# Side-chain replacements in a nanobody against a Clostridium DUF4116 protein

The starting design is a 125-residue nanobody modelled against a largely helical face of a DUF4116 domain-containing protein from Clostridium. All structures and binding outcomes here are computed predictions, and none comes from an experiment.

Target: MEENLNIIQKDPYFIKNIDNPTDEMCLCAVRNAWNAVKFIKNPSMEVMEEAVKNRGWALQFIKLPPYEIQKLAIQRDADSIRYLREPSLELQLMAVQRDWSVLKYIENPFLEVEKVAINKNEEAMRYITNLNEEKLRVFVVENIKIVKYIDEYNKKQLLDTIQFKLGEENVDNKYVIDFIECEALKFNRVKFIHKHGSKKAKQILVDYKLGT

Starting design: QVQLQESGGGLVQAGGSLRLSCTTSGFTFLIDVVSWFRQAPGEEREFVGAIYTSAPATYYADSVKGRFTISRDNAKNTFYLQMNSLKTEDTAVYYCAAIRRAISTNFDPSSVDYWGQGTQVTVSS

Predicted complex (target, then binder):
Amino acid sequence: MEENLNIIQKDPYFIKNIDNPTDEMCLCAVRNAWNAVKFIKNPSMEVMEEAVKNRGWALQFIKLPPYEIQKLAIQRDADSIRYLREPSLELQLMAVQRDWSVLKYIENPFLEVEKVAINKNEEAMRYITNLNEEKLRVFVVENIKIVKYIDEYNKKQLLDTIQFKLGEENVDNKYVIDFIECEALKFNRVKFIHKHGSKKAKQILVDYKLGT
Amino acid sequence: QVQLQESGGGLVQAGGSLRLSCTTSGFTFLIDVVSWFRQAPGEEREFVGAIYTSAPATYYADSVKGRFTISRDNAKNTFYLQMNSLKTEDTAVYYCAAIRRAISTNFDPSSVDYWGQGTQVTVSS
């Protein structure tokens, strides 16, 4: 018993040679090597917790993981979501909020999750599936920069939605500045704000011009 | 702009039921969540429940779980709050609310982008 613990401390993978290992042996193994959990057939809740807290990627070796273990794994490493077949909305939001690029690992993500990723970085457009005009309208409100990934026909179809966003009384500074600087839109953007922008959008334009 | 209009409030006896409606209009395709909040006199608005417009998810405050149900009728652009087993402490103005981008499954008044005008619910003993 003590001899096995000493061996496991030095070589965590020795656990694979032990029939019916104790929880203490399993904990020792995963504390020294997170992926030793691969060799533990029925890990206790504590063993699973220790493994995923050490490295979220341990999730790939845990069959039918309890929801709390899934959550801990994603909290540790957002890209651990790649090891879940159908992750919950909560888990998808948690993962993408921390790291938008893990969207690529989510099969059939919810629109709400896609919106978070797009809002954080327009490069998330590379990972959008089933793209259509309705999604484009949603995404251009979240991040004007997505227009650099679409053709001129679709840019024209989005003008009414862009006008809507710039016309909002509470439009955010970042959106207006990004619009002004968006060279992928090949028209006079300053004139567009003067014609269609809210009072706030026009004030942001004035402030932008004075600061540059 | 998104507009929300509540209806269905009124006076009801304790133990009774009431169904509130929230009709949505405008740029509704931008909305992630339709939610219900309530406000008793002298108190802050508190979360009651939420329904996602795309994801198949609903969430409820602990005080109403098992008694209140949110549903929707997409053909009518209408969301419902079914309130059963009403208690006197459920007396409040009930607000329909819309959230454009839901970044979590926790909801508070500061996350709301659009409010309805509210409808009074009074539960008598």

Numbering is sequential along each chain, not by an antibody scheme. In CDR1, Phe27, Phe29 and Leu30 cover a patch including target Val138, Val141 and Phe164. CDR2 rests on target Leu89, Phe110 and Glu112. In CDR3, Arg100 and Arg101 form salt bridges with target Glu168 and Glu142, respectively.

Each candidate makes replacements in the incumbent, the best binder so far, and is compared with it.

## Aspartate 32 to tyrosine, tyrosine 114 to lysine

How does this CDR1 and CDR3 pair fare?

Result: The candidate is predicted to bind far worse. Asp32's salt bridge to target Lys115 is removed, while Tyr114 only grazed target Glu168. No reliable placement emerges, and neither replacement can be singled out.

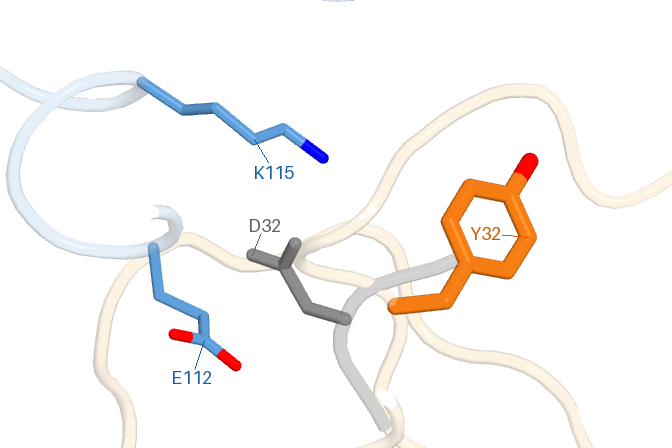
Aspartate 32 (gray) to tyrosine (orange), overlaid on the earlier pose, with target Glu112 and Lys115 (blue). Only one of the repeated predictions is pictured each time, with dashes for its possible hydrogen bonds; the text goes by what most predictions agree on, which may be fewer bonds.

## Threonine 53 to arginine

What does a positive charge in CDR2 do?

Result: Predicted affinity is higher, and Arg53 joins the incumbent. Both residues merely brush target Glu112, so contacts do not explain the gain, though longer-range attraction is plausible.

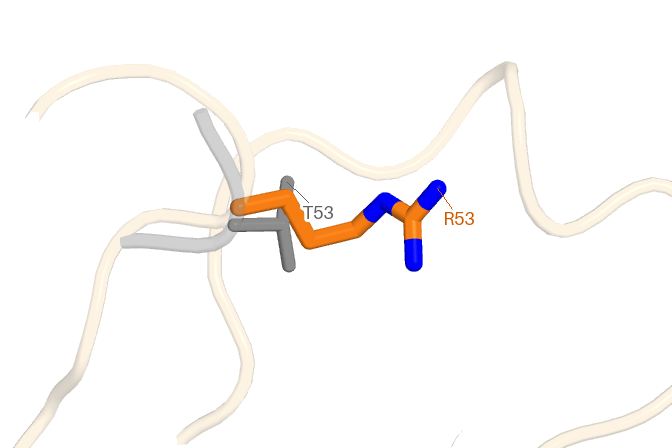
Threonine 53 to arginine, with no target residue near enough to draw.

## Aspartate 32 to proline, alanine 55 to valine, arginine 100 to threonine, threonine 105 to arginine

What happens when all three loops change?

Result: Predicted affinity is far lower. The salt bridges to target Lys115 and Glu168 lose their binder partners, and proline may distort CDR1. Without a dependable pose, the cause stays open.

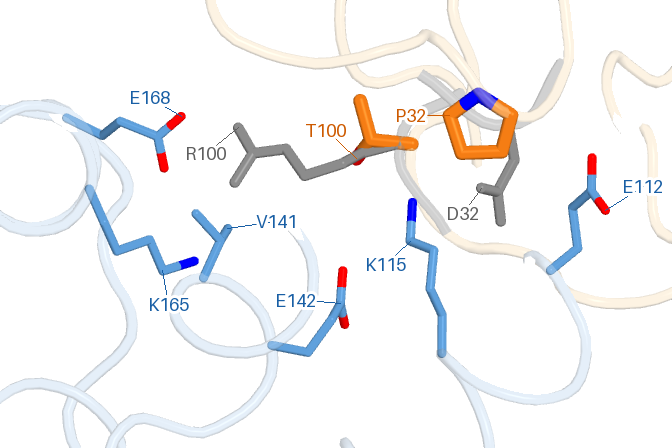
Arginine 100 to threonine and aspartate 32 to proline, on the earlier pose, with target Glu112, Lys115 and Glu168.

## Tyrosine 114 to histidine

How does a smaller ring in CDR3 compare?

Result: It is predicted to bind far worse, and its placement is uncertain. In the incumbent, Tyr114 now hydrogen-bonds to target Glu168, which the shorter histidine may fail to reach.

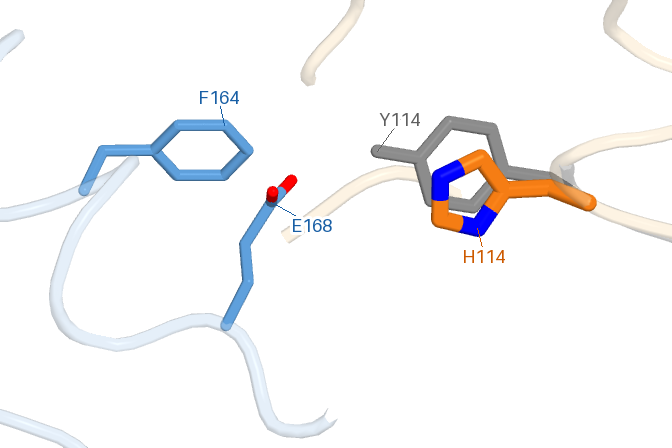
Tyrosine 114 to histidine, on the earlier pose, with target Phe164 and Glu168.

## Arginine 100 to tyrosine, isoleucine 103 to phenylalanine

What follows from two new rings in CDR3?

Result: Predicted affinity is much lower. Tyr100 keeps the backbone hydrogen bond to target Lys115, and Phe103 settles against target Gln97 and Val116. However, target Glu168 loses both its salt bridge and its bond to binder Tyr114, which may outweigh the added packing.

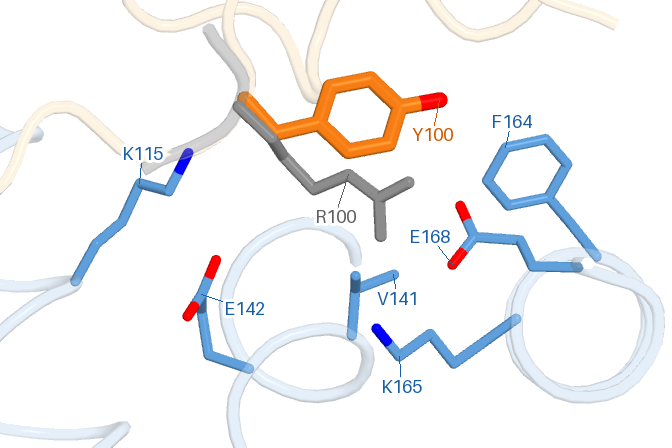
Arginine 100 to tyrosine, with target Lys115, Phe164, Lys165 and Glu168.

## Alanine 55 to valine, arginine 101 to asparagine

What about more bulk in CDR2 and less charge in CDR3?

Result: This candidate is predicted to bind far worse and has no trustworthy pose. Asparagine cannot reproduce Arg101's salt bridge to target Glu142, and valine may crowd target Leu89 and Phe110.

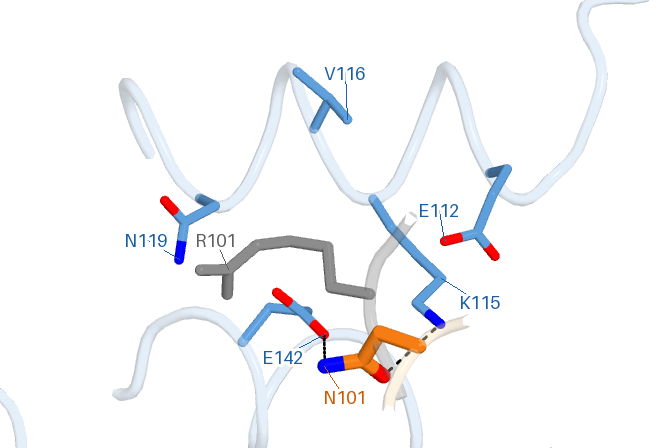
Arginine 101 to asparagine, with target Val116, Asn119 and Glu142.

## Serine 104 to leucine

Does a hydrophobic side chain suit this CDR3 position?

Result: Predicted affinity is far lower, with no settled placement. Ser104 only skims target Leu93, so its contacts offer little explanation. Leucine might alter the loop's shape.

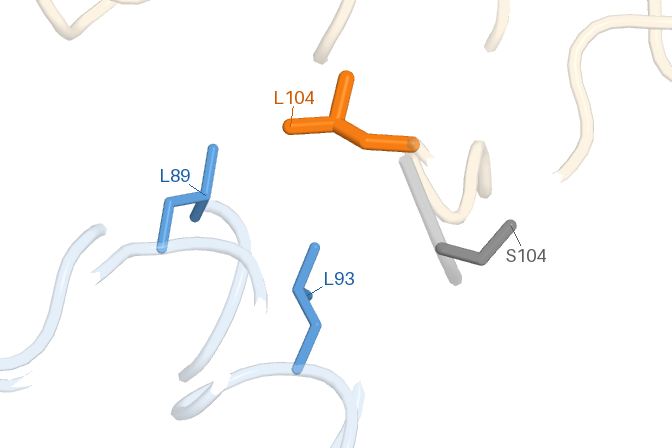
Serine 104 to leucine, on the earlier pose, with target Leu89 and Leu93.

## Tyrosine 52 to phenylalanine

What does removing a CDR2 hydroxyl do?

Result: The candidate is predicted to bind better and becomes the incumbent. Both rings lie against target Leu89 and Glu112. Phenylalanine may provide the same packing without the cost of partly burying a polar group.

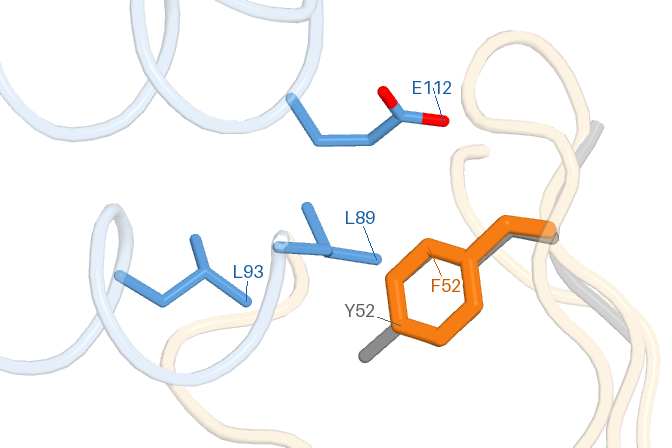
Tyrosine 52 to phenylalanine, with target Leu89, Leu93 and Glu112.

## Aspartate 32 to serine, serine 54 to threonine

How do these small polar replacements in CDR1 and CDR2 fare?

Result: Predicted affinity is higher, and both are kept. Ser32 trades the salt bridge to target Lys115 for a hydrogen bond and removes a negative charge beside target Glu112, probably easing repulsion. Thr54 keeps a backbone hydrogen bond to Glu112 and adds one through its side chain. Binder Phe27, Phe29 and Arg100 also gain packing. Either replacement could be responsible.

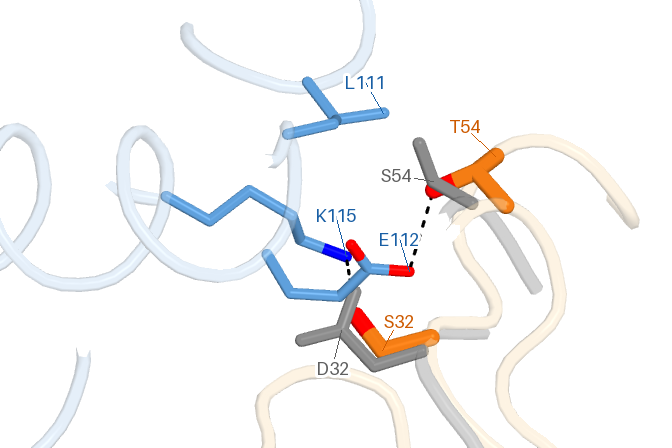
Aspartate 32 to serine and serine 54 to threonine, with target Leu111, Glu112 and Lys115.

## Serine 32 to aspartate, phenylalanine 52 to isoleucine, arginine 100 to glutamine, arginine 101 to asparagine

How does a more negative, less aromatic surface compare?

Result: It is predicted to bind far worse and cannot be placed reliably. Possible causes include renewed repulsion from target Glu112, loss of the ring on target Leu89, and loss of both CDR3 salt bridges.

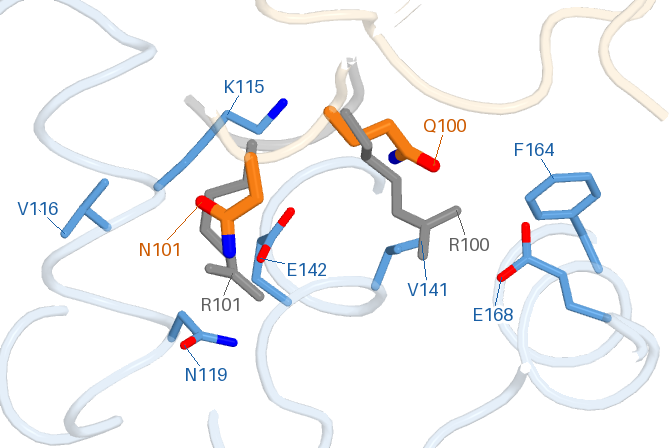
Arginine 100 to glutamine and arginine 101 to asparagine, on the earlier pose, with target Lys115, Glu142 and Glu168.

## Phenylalanine 52 to tryptophan, alanine 55 to serine

What do a larger ring and another hydroxyl bring to CDR2?

Result: Predicted affinity is much lower. Trp52 additionally reaches target Leu93, but position 55 loses its backbone bond to target Glu112, and binder Phe27 leaves target Asp160. The bulkier ring may displace the loop, although serine could also contribute.

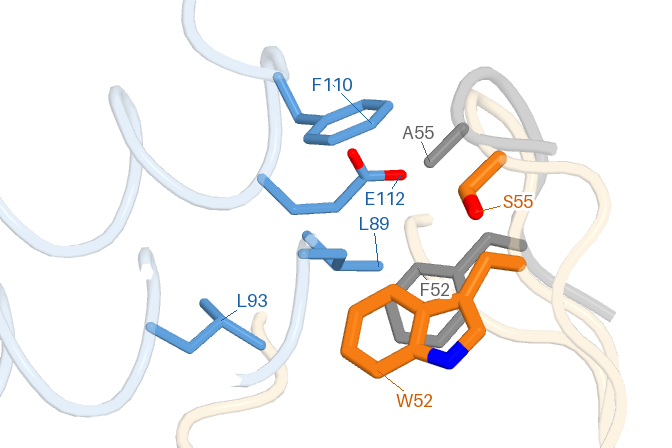
Phenylalanine 52 to tryptophan and alanine 55 to serine, with target Leu89, Leu93, Phe110 and Glu112.

## Phenylalanine 52 to leucine

How does an aliphatic side chain fare here?

Result: The candidate is predicted to bind far worse, with no convincing pose. Leucine is also hydrophobic, which suggests that the ring's size and flat shape matter against target Leu89 and Glu112.

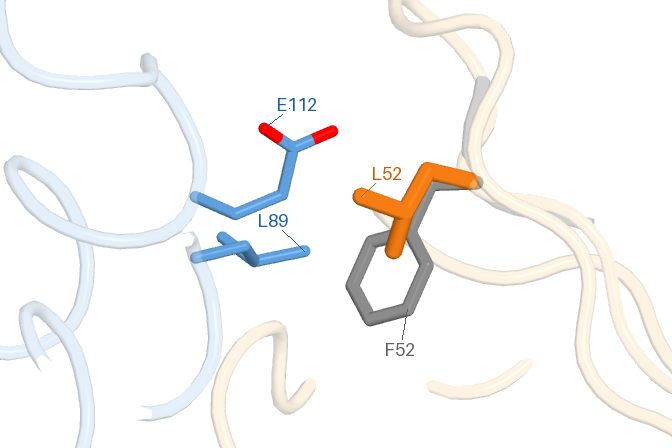
Phenylalanine 52 to leucine, on the earlier pose, with target Leu89 and Glu112.

## Arginine 101 to phenylalanine, asparagine 106 to aspartate

What do a ring and an acid do in CDR3?

Result: Predicted affinity is lower. Phe101 still contacts target Val116, Asn119 and Glu142 and adds Lys115, but the salt bridge disappears, as does binder Tyr114's bond to target Glu168. These losses may explain the drop, since position 106 makes no lasting contact either way.

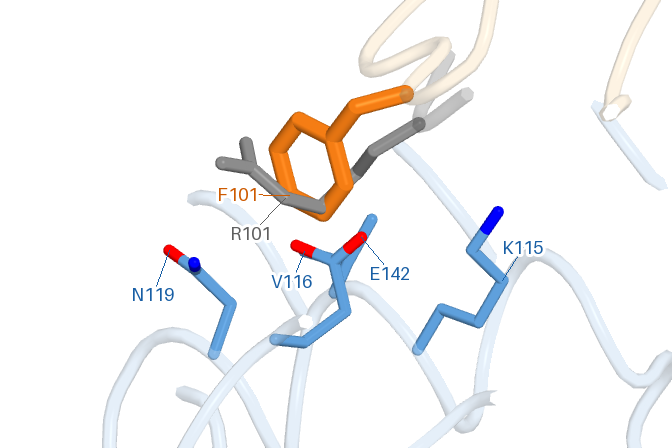
Arginine 101 to phenylalanine, with target Lys115, Val116, Asn119 and Glu142.

## Arginine 100 to phenylalanine, isoleucine 103 to alanine, serine 111 to glutamine, aspartate 113 to asparagine

How does this broader change to CDR3 fare?

Result: It is predicted to bind better, and all four replacements carry forward. Phe100 gives up the salt bridge to target Glu168 and contact with Val141, but keeps the backbone bond to Lys115, meets Phe164 and removes a positive charge near Lys165. Binder Ala103 largely withdraws from target Gln97, while positions 111 and 113 make no persistent contact. Aromatic packing and reduced repulsion are plausible causes, but no replacement is tested alone.

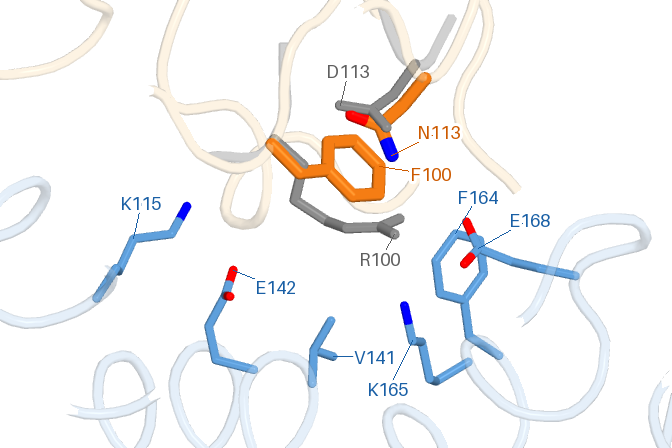
Arginine 100 to phenylalanine and aspartate 113 to asparagine, with target Lys115, Phe164, Lys165 and Glu168.

## Tyrosine 114 to asparagine

What does a short amide do at the end of CDR3?

Result: Predicted affinity is far lower. Tyr114 touches target Phe164 and hydrogen-bonds to Glu168, whereas Asn114 does neither. Binder Phe29, Phe100 and Arg101 also lose packing, which a new bond from Ser32 to target Glu112 apparently cannot offset.

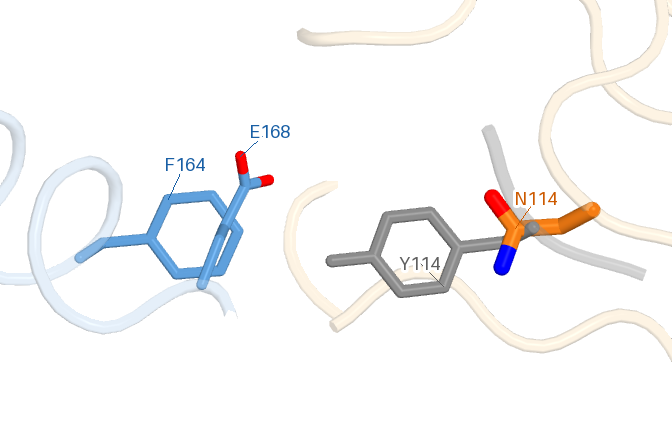
Tyrosine 114 to asparagine, with target Phe164 and Glu168.

## The final design and what the target wants

Best design overall: QVQLQESGGGLVQAGGSLRLSCTTSGFTFLISVVSWFRQAPGEEREFVGAIFRTAPATYYADSVKGRFTISRDNAKNTFYLQMNSLKTEDTAVYYCAAIFRAASTNFDPSQVNYWGQGTQVTVSS

It carries Ser32, Phe52, Arg53, Thr54, Phe100, Ala103, Gln111 and Asn113. It is predicted to bind far better than the start, with a confidently modelled interface.

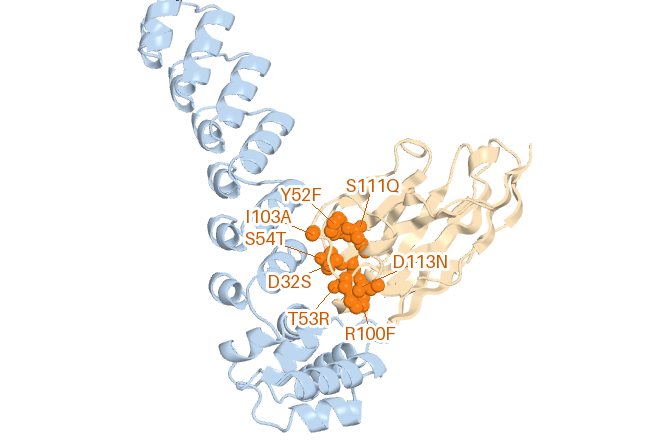
The final complex, with the target pale blue, the binder pale orange and changed side chains as orange spheres.

The predictions favor surrounding target Phe164 with hydrophobic side chains: binder Val2, Phe27, Leu30, Phe100 and Tyr114. They also favor tyrosine at 114 for reaching target Glu168, arginine at 101 for pairing with target Glu142, and phenylalanine at 52 against target Leu89. Near target Glu112 and Lys115, the preferred combination is small, neutral hydrogen-bonding residues at 32 and 54, with arginine at 53.

They disfavor shortening Tyr114 and placing leucine at 52 or 104. Replacing Arg101 or Ala55 and enlarging Phe52 also look costly, though that evidence comes only from combined replacements.